The starting design is an antibody Fv set against the RNA-binding protein YbxF from Geobacillus stearothermophilus. Every structure and binding effect described here is computed, and none is measured.

Target sequence: MSYEKVLQAGKIVIGTKQTIRALKEGEATEVIVAEDADLPIIEKVTAAANEANVPVTKVDSMKKLGKACKIQVGAAAVAILR

Starting design: VH: QVQLQESGPGLVKPSETLSLTCTVSGFSVSNNDWHWVRQAPGKGLEWLGVIFSGDNTFYNTPFTSRLTISVDTSKNQFSLKLSSVTAADTAVYYCARLDDYTFAHWGQGTLVTVSS VL: EIVLTQSPDFQSVTPKEKVTITCRASQSVRSYLHWYQQKPDQSPKLLIKHASTLLSGIPSRFSGSGSGTDFTLTINSLEAEDAATYYCQQTLKKPLTFGQGTKLEIK

Backbone model:
Amino acid sequence: MSYEKVLQAGKIVIGTKQTIRALKEGEATEVIVAEDADLPIIEKVTAAANEANVPVTKVDSMKKLGKACKIQVGAAAVAILR
Amino acid sequence: QVQLQESGPGLVKPSETLSLTCTVSGFSVSNNDWHWVRQAPGKGLEWLGVIFSGDNTFYNTPFTSRLTISVDTSKNQFSLKLSSVTAADTAVYYCARLDDYTFAHWGQGTLVTVSS
Amino acid sequence: EIVLTQSPDFQSVTPKEKVTITCRASQSVRSYLHWYQQKPDQSPKLLIKHASTLLSGIPSRFSGSGSGTDFTLTINSLEAEDAATYYCQQTLKKPLTFGQGTKLEIK
């Protein structure tokens, strides 16, 4: 279910820095975060999403999230854009 | 000054639900990373789970089907429910706050005994 | 899951002696490794955070070192009040995990 949101999204940004930027700029409608990412990364993304009033969806694997984004590496965070 | 205090029944019957509340003083429960940790008598510390920003939760693997952690902002409390308990769930239960990636703040702990 | 293995499990120690407790992680925790002291019927007390930073109010005889997978807690001159169980903890990845504990007793 949660990975399908990424697969079906029209516009996304991939990665922690890009996700936080999209949140601060008001471009993100939803954030996907992998639970197997390092805690400091999860906290930084979650805090930025909470400050922007954007929902956070948890997924279980950085590897699977990277695959859903169609990249060859894992992804800790992804933002779905307007 | 942040203070945490656990409360709830000390005795729970097998198969029932263990329910505990942690009352937070000196800090808003809306500022997240509230954890539960337990310790069976004579045993080590076992991390149970966390509730963080926006009611997001993460439970330790053995507890994913039985554990619920929630927040009540109106009472400045967070709580634990553990369903279908057995004697193996007898432990001292601690609430704790994660600060600078550490547990600098713990409740005093409350013993819950699961017995017929 | 990151497993933390402490050594030794138990040690009986003469006052004034140096005590070394090790914690080995199954994978790197960088410096997100912390040490707690727990006395009977008390909550754990944070002693050292981030491998080596001593908390305010903790005696200077306590020190910590290490990074990655191998960490050490040292008590340079054991006092009677240091009889307790010591735990390492990692907070780099969920689930958060503790070592099994090291119990120190006074001879």

Binder residues carry H: for the heavy chain or L: for the light chain, and target residues have no prefix. Numbering runs sequentially along each chain and follows no antibody scheme.

The light chain meets an acidic target loop and the start of the next helix. L:R30 and L:K93 form salt bridges with D38, L:L92 makes a backbone hydrogen bond with L39, L:K94 rests against L39, and L:Y32 lies on P40. In the heavy chain, H:Y101 covers P40 and E43, and H:D33 sits near the like-charged E43. CDR-H2 places H:F52 against T46, H:F58 against E35, and H:N56 and H:T57 at K58.

Trial 1 is H:N56T, replacing the asparagine that lies against K58. The variant's affinity probably rises above that of the starting design, and the replacement is kept. Threonine touches T46, while H:F52 gains L39 and E43, and H:F58 gains I42. A compact, branched side chain may let the neighboring rings settle onto the helix.

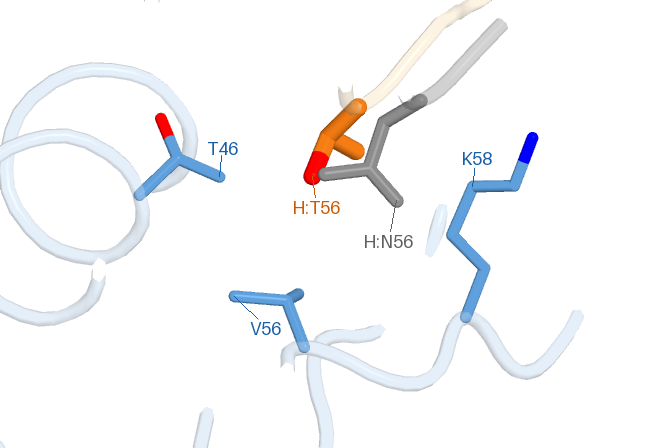
H:N56T is shown with the old side chain in gray, the new one in orange, and target residues T46, V56 and K58 in blue. The close-ups each come from a single predicted structure, whose polar contacts are dashed; a bond that most other predictions lack is treated as absent in the text.

Trial 2, H:T57E, changes a residue whose backbone hydrogen-bonds to K58. It is likely a large setback, so threonine stays. The variant cannot be placed reliably on the target, which leaves no contacts to explain the result. A nearby lysine is evidently no guarantee that an added acid helps.

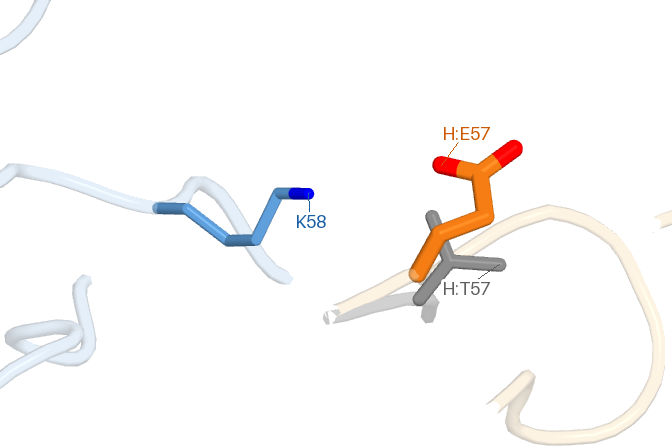
H:T57E is laid onto the earlier design's pose, with target residue K58.

Trial 3, H:T56R, replaces the threonine touching T46. The modeling suggests that it loosens binding sharply versus the best design so far, and it is dropped. No dependable pose emerges, but a long, positive side chain may be hard to fit so near K58.

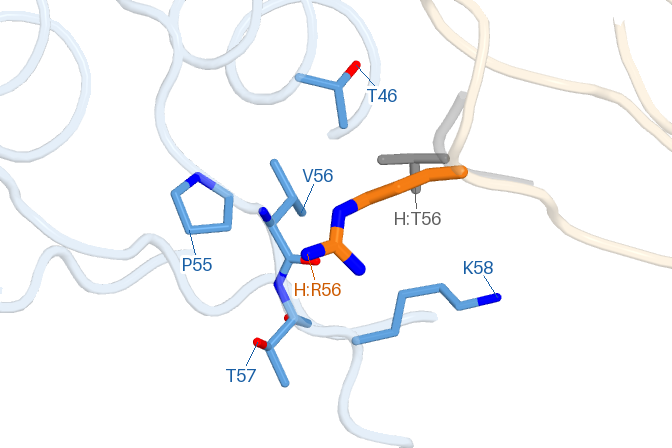
H:T56R is overlaid on the earlier pose, with target residues including T46, V56 and K58.

Trial 4, H:D55G, removes a CDR-H2 side chain that has no consistent target contact. Affinity probably climbs above the best design so far, and glycine is carried forward. It makes no consistent contact either, and L:K93 loses a hydrogen bond to the D36 backbone, so the contacts do not explain the gain. Glycine may ease the loop's turn, or losing a negative charge may suit this acidic site.

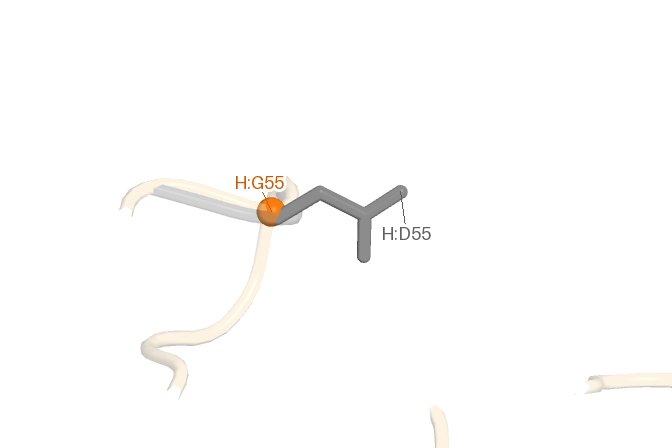
H:D55G is shown with no target residue close enough to draw.

Trial 5, H:T102I, alters a CDR-H3 residue with no regular hold on the target. This is likely a major setback and is not kept. Isoleucine also lacks steady contact. Elsewhere, L:K94 loses L39, while H:F52 picks up T46 and L:K93 regains its bond to D36. These mixed shifts give no clear cause, though an indirect effect on the loop carrying H:Y101 is possible.

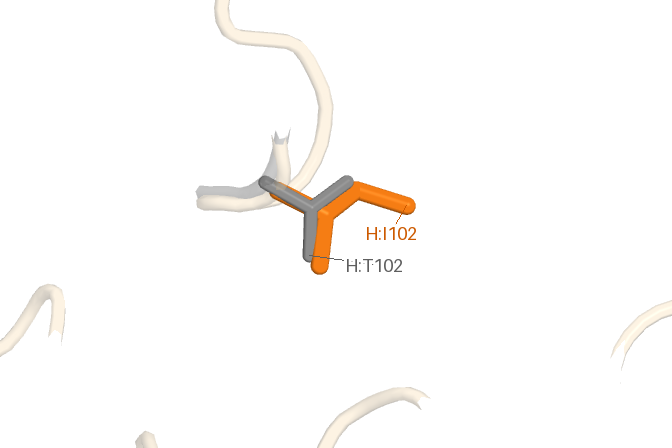
H:T102I is shown without target residues, as none lies within drawing range.

Trial 6, L:K94L, replaces a CDR-L3 lysine that rests on L39 and, at this stage, hydrogen-bonds to the E35 backbone. The modeled complex suggests tighter binding, and this becomes the best design so far. Leucine keeps the L39 contact without the hydrogen bond. H:Y101 now reaches L39 too, and the links from L:R30 to D38 and from L:K93 to D36 return. A nonpolar partner plausibly suits L39 better than a charged one.

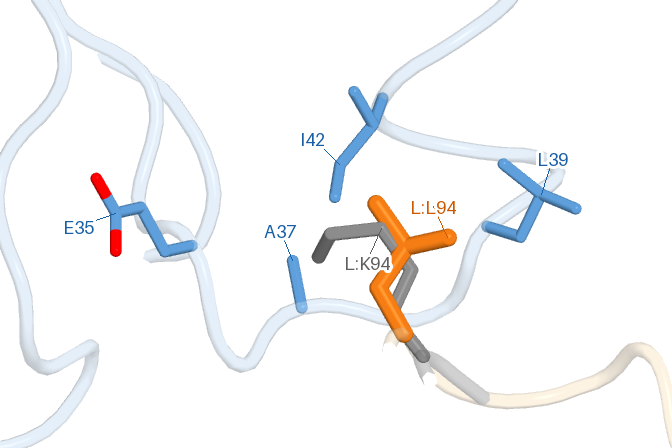
L:K94L is shown with target residues E35, A37, L39 and I42.

Trial 7, L:K93S, shortens the lysine that lies along D38, pairs with its charge and hydrogen-bonds to the D36 backbone. Affinity probably sinks far below the best design so far, so lysine stays. Serine holds none of these contacts, and H:T56 loses a contact it has by now with K58. The acidic loop appears to need lysine's reach and positive charge.

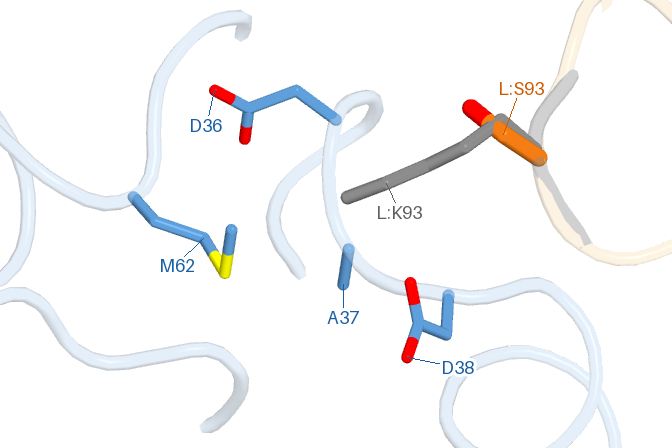
L:K93S is shown with target residues D36, A37, D38 and M62.

Trial 8, L:L96N, changes a CDR-L3 leucine that only grazes L39. It is likely a setback and is left out. Asparagine grazes L39 as well, so the contacts reveal little. A polar amide may be poorly suited to the edge of a hydrophobic patch.

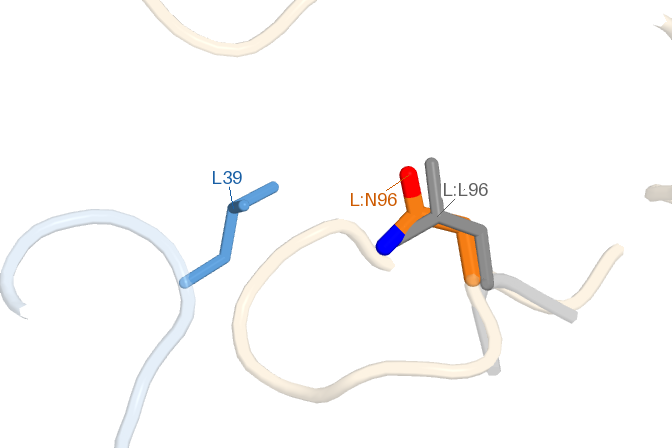
L:L96N is shown beside target residue L39.

Trial 9, L:Y32F, takes the hydroxyl off the CDR-L1 tyrosine lying on P40. The modeled complex suggests essentially unchanged binding, and tyrosine is retained. Phenylalanine also lies on P40, which implies that the hydroxyl contributes little.

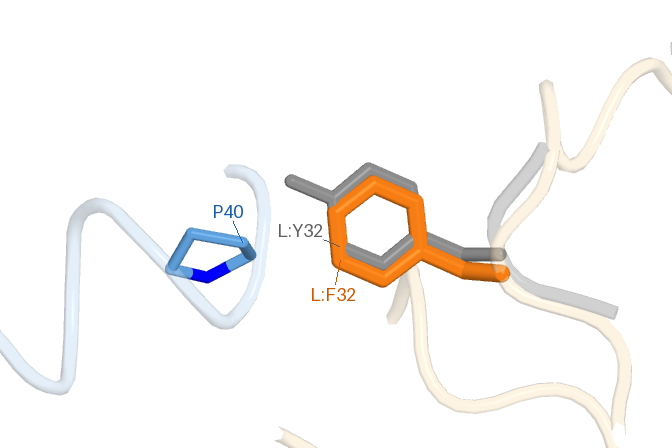
L:Y32F is shown beside target residue P40.

Trial 10, H:F52I, replaces the ring that sits against L39, I42 and E43. Affinity probably stays level with the best design so far, which keeps its phenylalanine. Isoleucine only brushes I42, E43 and T46. Close aromatic packing therefore seems dispensable here, at least when another hydrophobic residue takes its place.

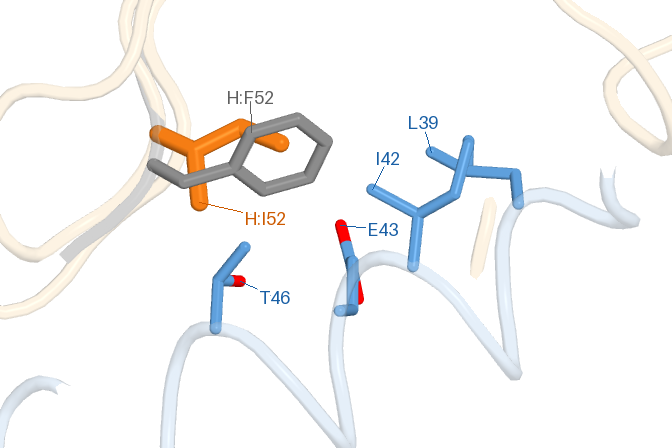
H:F52I is shown with target residues L39, I42, E43 and T46.

Trial 11, H:F58I, makes the same exchange at a ring touching E35, I42 and K58. It is likely an improvement and is carried forward. Isoleucine holds E35 and I42, neither it nor H:T56 rests on K58, and H:F52 gains T46. The smaller side chain may let CDR-H2 fit the helix better.

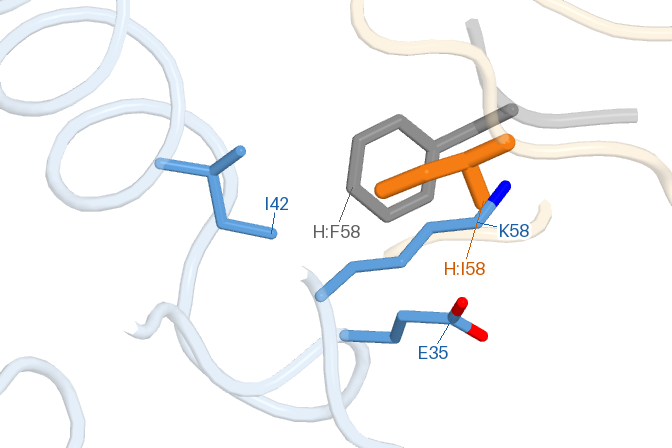
H:F58I is shown with target residues E35, I42 and K58.

Trial 12, L:Y32K, puts a flexible, charged side chain in place of the ring on P40. The modeled complex suggests no real change in binding, and the replacement is not adopted. Lysine makes only glancing contact with P40, so covering this proline closely from L:32 appears to matter little.

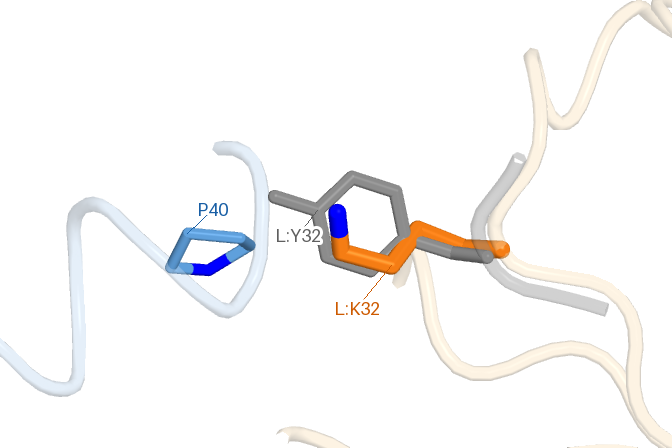
L:Y32K is shown with target residue P40.

Trial 13, L:L94R, replaces the leucine resting on L39. Affinity probably falls far below the best design so far, and leucine remains. The variant's pose is too uncertain for contacts to be read. Since leucine is predicted to outperform both lysine and arginine, the position seems to prefer a moderately sized nonpolar group, despite the acids nearby.

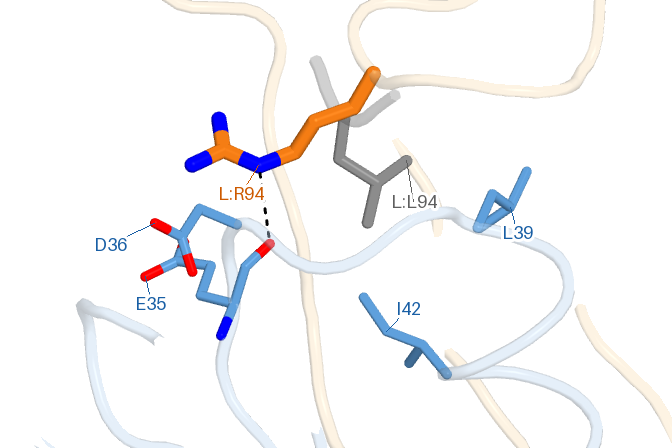
L:L94R is shown with target residues E35, D36, L39 and I42.

Trial 14, L:Y32L, exchanges the tyrosine on P40 for an aliphatic residue. It is likely a wash, so tyrosine stays. Leucine also sits against P40. With phenylalanine, lysine and leucine all predicted to match tyrosine, this position looks tolerant.

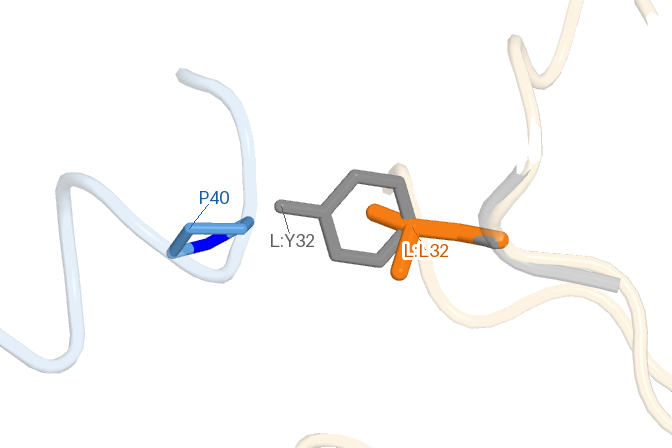
L:Y32L is shown next to target residue P40.

Trial 15, L:L96R, replaces the leucine that lightly touches L39. The modeling suggests much looser binding than in the best design so far, and the replacement is discarded. No trustworthy pose is available. Both asparagine and arginine fare worse than leucine, which hints that a hydrophobic side chain here supports the binding site despite its slight target contact.

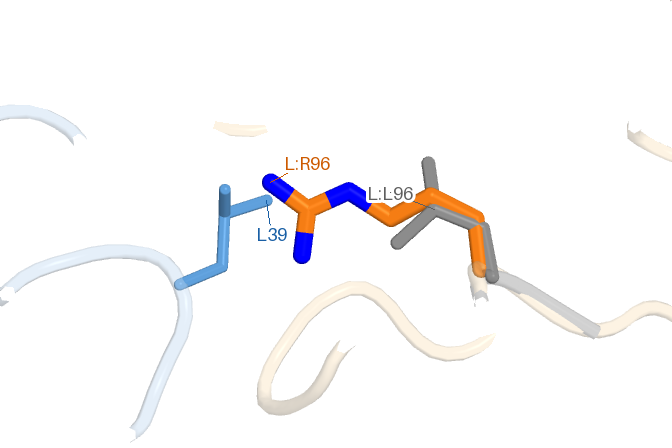
L:L96R is laid onto the earlier design's pose, with target residue L39.

The best design overall is H:D55G + H:N56T + H:F58I + L:K94L. It is predicted to bind far better than the starting design, and its interface is modeled with confidence.

Final design: VH: QVQLQESGPGLVKPSETLSLTCTVSGFSVSNNDWHWVRQAPGKGLEWLGVIFSGGTTIYNTPFTSRLTISVDTSKNQFSLKLSSVTAADTAVYYCARLDDYTFAHWGQGTLVTVSS VL: EIVLTQSPDFQSVTPKEKVTITCRASQSVRSYLHWYQQKPDQSPKLLIKHASTLLSGIPSRFSGSGSGTDFTLTINSLEAEDAATYYCQQTLKLPLTFGQGTKLEIK

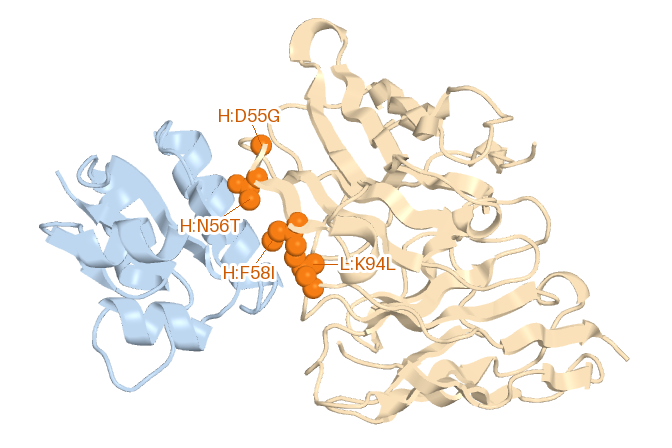
The whole final complex is shown with the target in pale blue, the binder in pale orange, and the side chains that differ from the start as orange spheres.

The predictions favor a binder that offers positive charge to D38 and nonpolar surface to the helix around L39 and I42. Lysine at L:93 is the best-supported charge partner, accompanied by L:R30. Around the helix, the favored side chains are leucine at L:94 and L:96, isoleucine at H:58, a hydrophobic residue at H:52 and a compact threonine at H:56, with glycine next door at H:55. H:Y101 covers L39, P40 and E43 and hydrogen-bonds to E43, while L:L92 bonds to the L39 backbone, though neither is tested by replacement. L:32 accepts varied chemistry.

The predictions argue against arginine at H:56, L:94 or L:96, asparagine at L:96 and serine at L:93. They also favor keeping threonine over glutamate at H:57 and over isoleucine at H:102. Although the site is acidic, positive charge appears useful where it can pair with D38 and costly at L:94 and L:96, which face L39.